Scientist: A methionine on one of the target's helices sits at the centre of this site, ringed by hydrophobic binder side chains. The target is a chitin-binding type-3 domain-containing protein from Atopobiaceae, possibly just one domain of it: MLSGHLVAGGMVLIDGTGLPIVETEPPAPMDGYTARYSWQSGPGAITQIWEMAPETGTVTEAMERLAKMNAMSLPDNEALEVVALFPKWHYDTVYSAGTKVQYGGKLYKCLQDHTSQKDWTPNAAPSLWAEVLPGQDGKVGQWLQPDSTNGYRMGDVVTHNGKRWKSTADNNVWEPGSTGAPWQELAANTN

The starting design is a 63-residue minibinder with three helices: NRYRFYRDFLRFIFKKIIGKDSVDDITVRELFKILYDYMREEDGVSPALARAIMKVFERLLRQ

In silico complex, binder last:
Amino acid sequence: MLSGHLVAGGMVLIDGTGLPIVETEPPAPMDGYTARYSWQSGPGAITQIWEMAPETGTVTEAMERLAKMNAMSLPDNEALEVVALFPKWHYDTVYSAGTKVQYGGKLYKCLQDHTSQKDWTPNAAPSLWAEVLPGQDGKVGQWLQPDSTNGYRMGDVVTHNGKRWKSTADNNVWEPGSTGAPWQELAANTN
Amino acid sequence: NRYRFYRDFLRFIFKKIIGKDSVDDITVRELFKILYDYMREEDGVSPALARAIMKVFERLLRQ
Repeated sequence: MLSGHLVAGGMVLIDGTGLPIVETEPPAPMDGYTARYSWQSGPGAITQIWEMAPETGTVTEAMERLAKMNAMSLPDNEALEVVALFPKWHYDTVYSAGTKVQYGGKLYKCLQDHTSQKDWTPNAAPSLWAEVLPGQDGKVGQWLQPDSTNGYRMGDVVTHNGKRWKSTADNNVWEPGSTGAPWQELAANTN
Repeated sequence: NRYRFYRDFLRFIFKKIIGKDSVDDITVRELFKILYDYMREEDGVSPALARAIMKVFERLLRQ
């Protein structure tokens, strides 16, 4: 007949052979994770083993949640590579300035605190949303055509047509290399 | 630090998927492929979302 007793966390010792139970210190707390333990039989002892598990869901859900949490702090050039991690824009939603959303396959940055409305989609509400473009966060990025909400700033550096260009104006919505456009062609990079 | 946390998290997740501790020589690239394929095949995550998840983890380990 097998015998056992309940220990903390619901573990049962089988056969009552008197192996010492070794409790261990739990890991440090982490937001979004729960510490769980189990008992591992080894030579001469039954040892408490801790692991940090996501509070909810599968392995995929755990990875997705961490990726989404970290996406919010990415530089704009990198955020553009992971648009799928950002929440889709929706009406009747409270947004804070600086929040990013995806809409129509593009990434938009909230310009001011507001509650969204059906008619105020990111592409239709330039006072509320600006499309995120590469090359506006202090790093070099591929030039993309801006609109009235998201022109390049003086000093921004972009690549276009195999060349590097530095903006010579704020609110720069012009294509690098076009006549009169406020872009200064830069020398090729040195190694 | 944050690099160690994310590295240890990925190792934990890998062990839960594979169920073994014997894969000592797997590269980070091979690990990411295994995790990507798992998300796609087991949970039906879209290619775009799965690639985005792995790009974030790659960035975090690069720091």

Colleague: That methionine is the target's M63. All the structures and binding effects here are computed predictions rather than measurements. Each mutant is compared with the parent, the best design so far.

Scientist: What does L35K do, in the binder's second helix?

Colleague: It scores below the parent. Lysine still touches target M63, as leucine does, but the pose shifts: binder F5 loses target M30, F9 loses target Y33, and Y6 loses its hydrogen bond to target N70. A charge probably suits this greasy spot poorly.

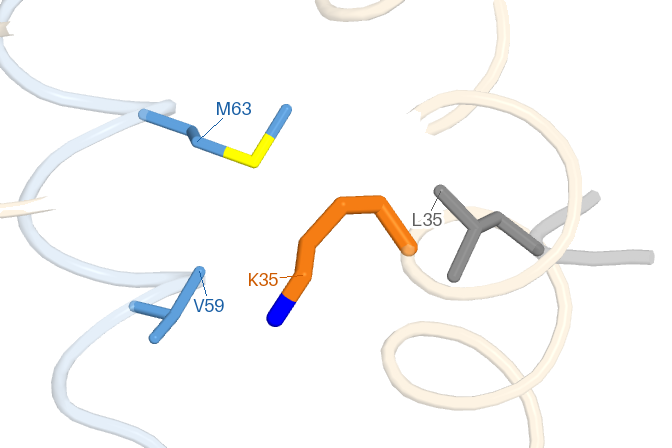
L35K beside target V59 and M63, with the old side chain gray, the new one orange and target residues blue. In every panel, a dashed line is a polar contact in that particular model; the discussion ignores those that don't recur across predictions.

Scientist: And F5L, K16H and I53W together?

Colleague: A large predicted loss, with no reliable pose. In the parent, F5 in the first helix lies against target M30 and Y33, K16 has no steady partner, and I53 in the third helix nestles against target M63, E64 and A67. Tryptophan may crowd that space, but the blame cannot be assigned.

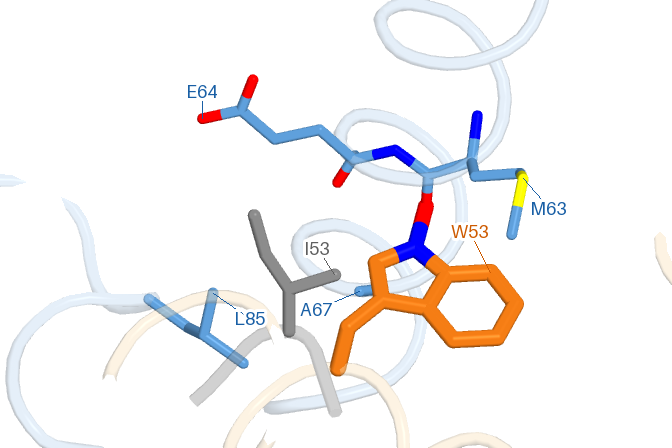
I53W with target M63, E64, A67 and L85.

Scientist: What about I53W with L35S and L60Q?

Colleague: This mutant scores far below the parent and cannot be placed with confidence. Polar side chains replace the leucines that meet target M63 and N70, which could cost hydrophobic packing. I53W is again a suspect, though it is not isolated.

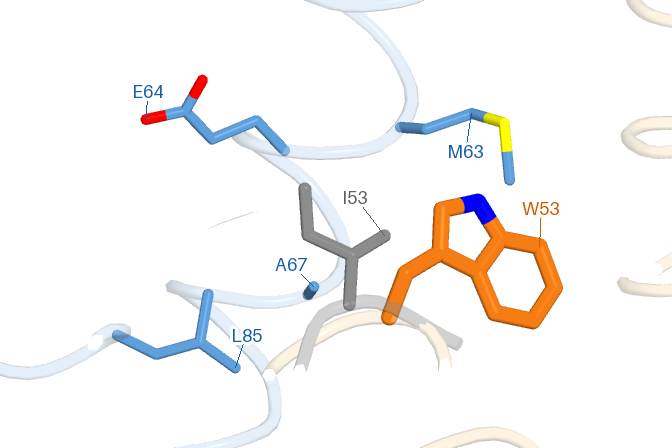
I53W laid onto the parent's pose, with target M63, E64, A67 and L85.

Scientist: How does D43E fare, in the second helix?

Colleague: It brings a predicted loss. Aspartate both touches target T60 and hydrogen-bonds to it, while glutamate keeps only the touch. The extra methylene probably carries the carboxylate out of position.

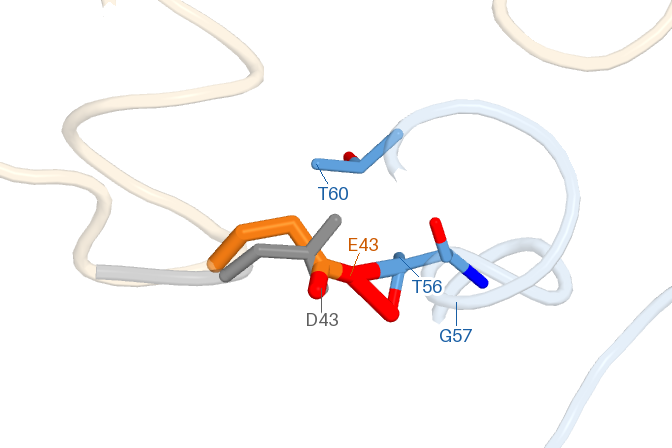
D43E near target T56, G57 and T60, with the parent laid onto the new pose.

Scientist: Suppose D43E comes with L35V and L60M?

Colleague: That also falls below the parent. E43 reaches target T58 and T60, still without the hydrogen bond. V35 keeps target M63, but M60 only grazes target N70. Binder F5 picks up target L66, while V56 loses target V82 and L85. The substitutions' separate effects are unclear.

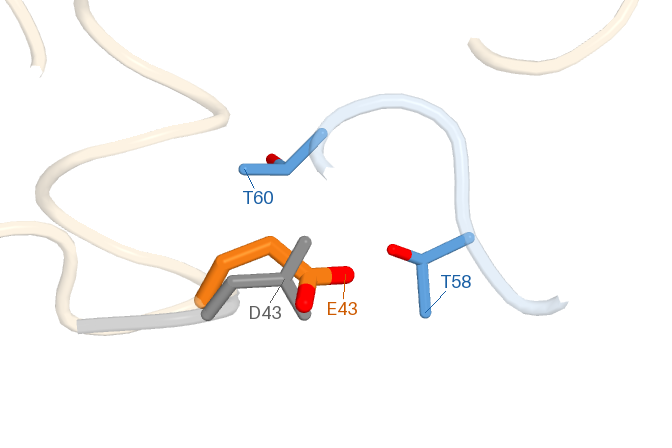
D43E near target T58 and T60, with the parent laid onto the new pose.

Scientist: What happens with R2K, F5W and D43Y?

Colleague: The predicted loss is large, and no dependable pose emerges. The parent's R2 and D43 hydrogen-bond to target N70 and T60, and its F5 fits against target M30 and Y33. Changing the reach or bulk of all three might disturb any of these.

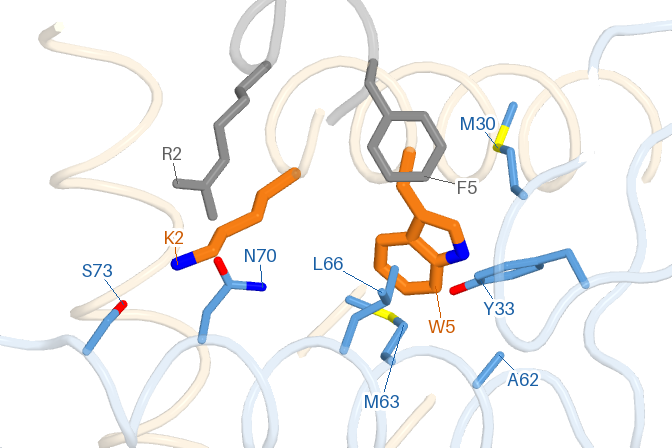
F5W and R2K laid onto the parent's pose, with target M30, Y33, A62, M63, L66, N70 and S73.

Scientist: And F12W, D43S and V56M?

Colleague: They score about level with the parent, which stays. In the first helix, W12 touches target P54 where phenylalanine touches E51. S43 keeps the bond to target T60, so that bond needs no charge. In the third helix, M56 retains target A67 and L85 and trades V82 for N70, A71 and L74. Gains and losses could be cancelling.

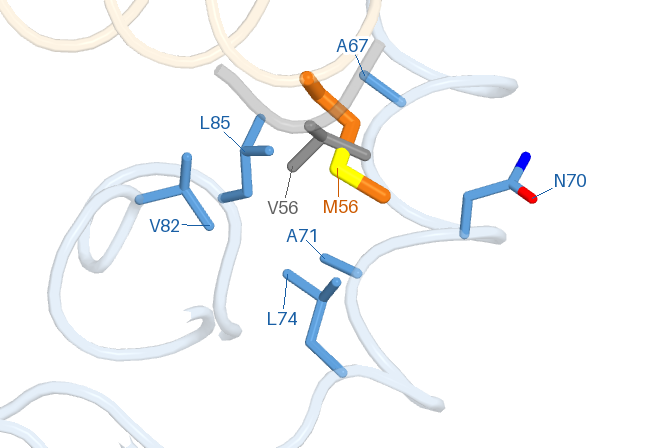
V56M with target A67, N70, A71, L74, V82 and L85.

Scientist: What does I53L do alone?

Colleague: It scores far below the parent, leaving no trustworthy pose. Leucine is the same size as isoleucine but branches one carbon farther out. I infer that the space by target M63, E64 and A67 demands a particular shape as well as hydrophobicity.

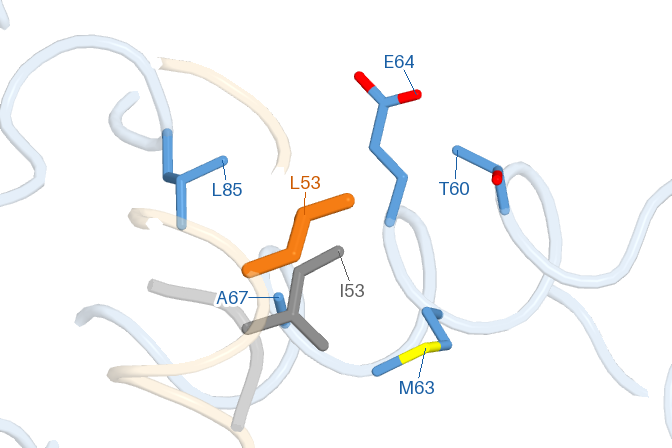
I53L with target T60, M63, E64, A67 and L85.

Scientist: How about V56Y?

Colleague: A predicted loss. Tyrosine keeps target A67 and L85 and swaps V82 for N70 and L74. Meanwhile binder Y38, I53 and L60 lose target V59, A67 and N70, respectively. The rigid ring may prop the surfaces apart where a flexible methionine can adapt.

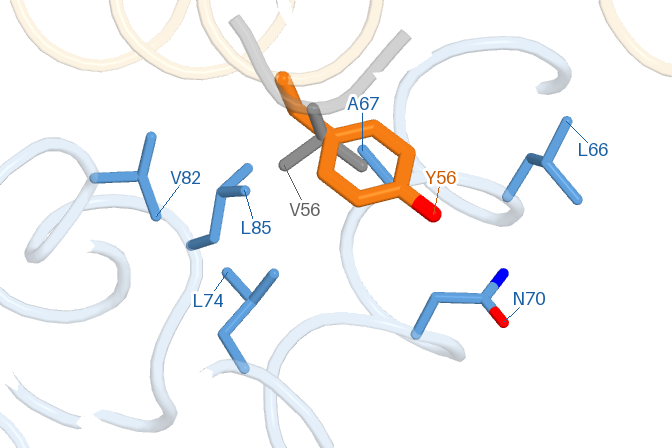
V56Y with target L66, A67, N70, L74, V82 and L85.

Scientist: And M39E, in the second helix?

Colleague: That scores far below the parent, and its placement is uncertain. Methionine rests against target T60. Glutamate would put a charge there, one helical turn from the binder's D43, so both desolvation and repulsion are plausible costs.

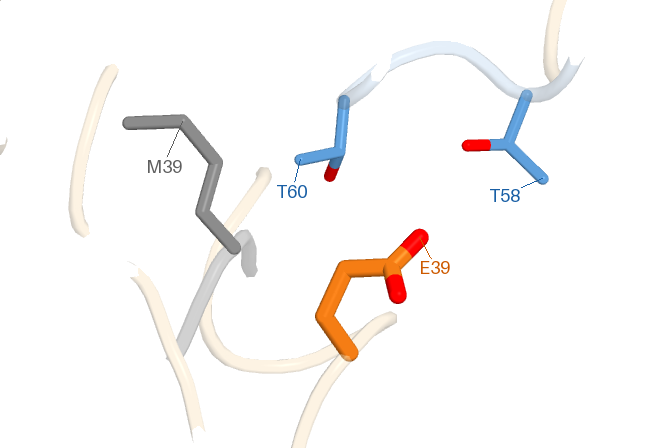
M39E laid onto the parent's pose, with target T58 and T60.

Scientist: What does F12W do by itself?

Colleague: It gives a large predicted gain and becomes the parent. Phenylalanine touches only target E51, whereas tryptophan spreads over E51, M52, A53, P54 and V59. Its broader ring seems to bridge the target's strand and helix. Binder R4 also gains target P27 and a hydrogen bond to E25's backbone, and F5 reaches target M52, though V56 loses target V82. Apparently D43S, V56M or both masked this benefit earlier.

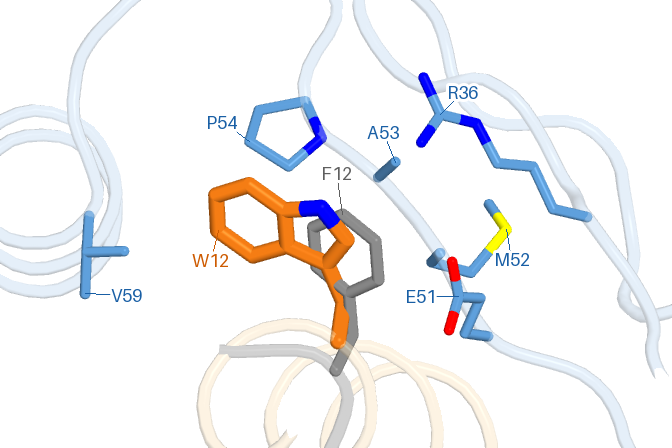
F12W with target R36, E51, M52, A53, P54 and V59, the old binder laid onto the new pose.

Scientist: On that parent, what about D24N, in a binder loop?

Colleague: It scores far below. Neither side chain has a steady target contact, yet binder R4 loses target E25 and P27, and D8 loses target W50. The effect looks indirect, and the contacts don't reveal its cause.

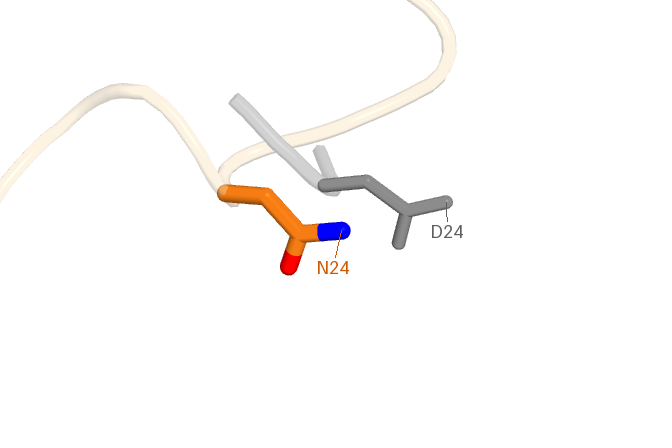
D24N, with no target residue close enough to draw.

Scientist: And I53T?

Colleague: There is a predicted loss. Threonine holds target M63 and A67 but gives up E64. Binder R4 trades its backbone bond for a salt bridge with target E25, and F9 loses target P54. Threonine branches like isoleucine, which may help preserve a pose, but it is smaller and more polar. Its parent also differs from the one for I53L.

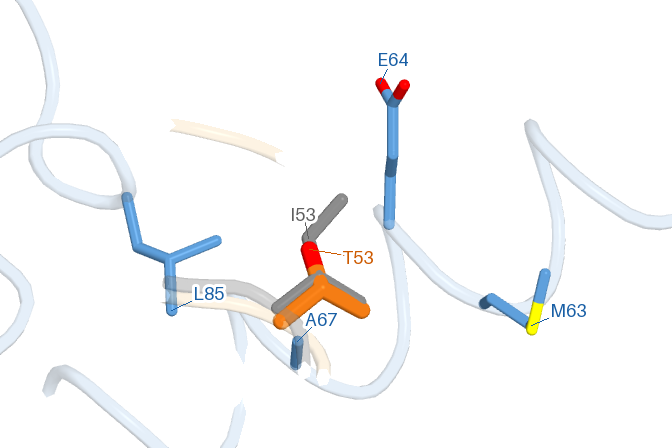
I53T with target M63, E64, A67 and L85.

Scientist: How does F57L fare, in the third helix?

Colleague: It comes in below the parent. Phenylalanine covers target M63, L66 and A67, and leucine misses A67. Binder L60 gains target L66, but L49 loses target L85. The smaller side chain probably underfills this patch.

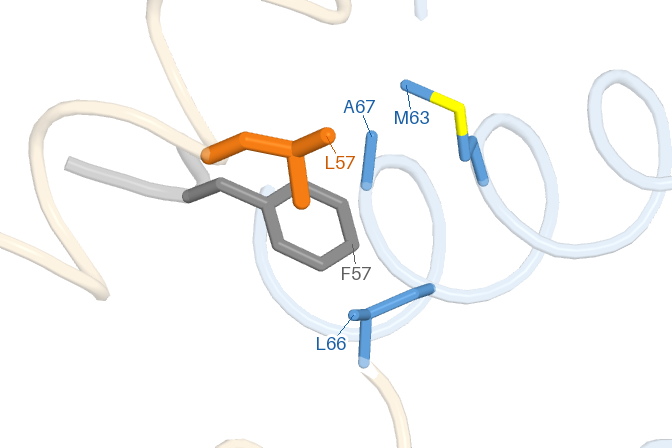
F57L with target M63, L66 and A67.

Scientist: What about D8A, K16E and D24N together?

Colleague: They score above the parent and are carried forward. In the first helix, A8 keeps aspartate's contacts with target W50, E51 and M52, including a backbone-to-backbone hydrogen bond with M52, and adds P27. Removing a negative charge beside target E51 may help. E16 only brushes target V59, which K16 rests on in this parent, and N24 still has no steady partner. Binder R11 gains target E51, and R4 swaps its backbone bond for a salt bridge with target E25. No one substitution earns the credit, and D24N alone is a large predicted loss, so context matters.

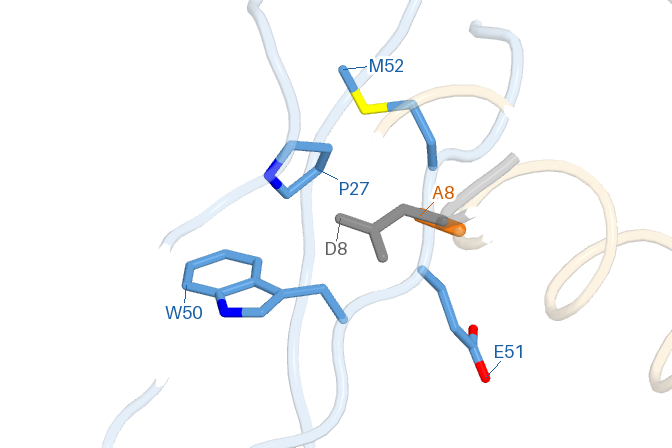
D8A with target P27, W50, E51 and M52.

Scientist: Which design is best overall?

Colleague: The one carrying D8A, F12W, K16E and D24N. It scores far above the start, with a confidently predicted interface: NRYRFYRAFLRWIFKEIIGKDSVNDITVRELFKILYDYMREEDGVSPALARAIMKVFERLLRQ

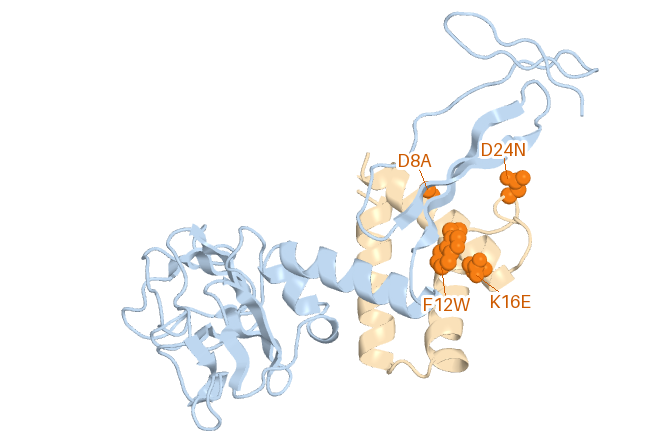
The whole final complex, target pale blue and binder pale orange, with side chains that differ from the start as orange spheres.

Scientist: So what does this target want from a binder?

Colleague: The predictions favor a closely fitted hydrophobic face over the target helix bearing V59, M63, L66 and A67. On the binder, that means isoleucine at 53, phenylalanine at 57, leucine at 35, methionine at 39 and valine at 56, with the rings of F5 and F9 extending toward target Y33. Tryptophan at binder position 12, spanning target M52 to P54 and V59, is the clearest single predicted gain.

Around the edge, they favor a short hydrogen-bonding side chain at binder position 43 for target T60. The best design also has R2 and Y6 bonding to target N70, and R4, K15 and R59 pairing with target E25, E51 and E78, though none is tested alone. Alanine at 8 has support only in combination.

The changes to avoid are lysine at 35, glutamate at 39 or 43, a reshaped 53, a smaller 57, tyrosine at 56, and D24N on its own.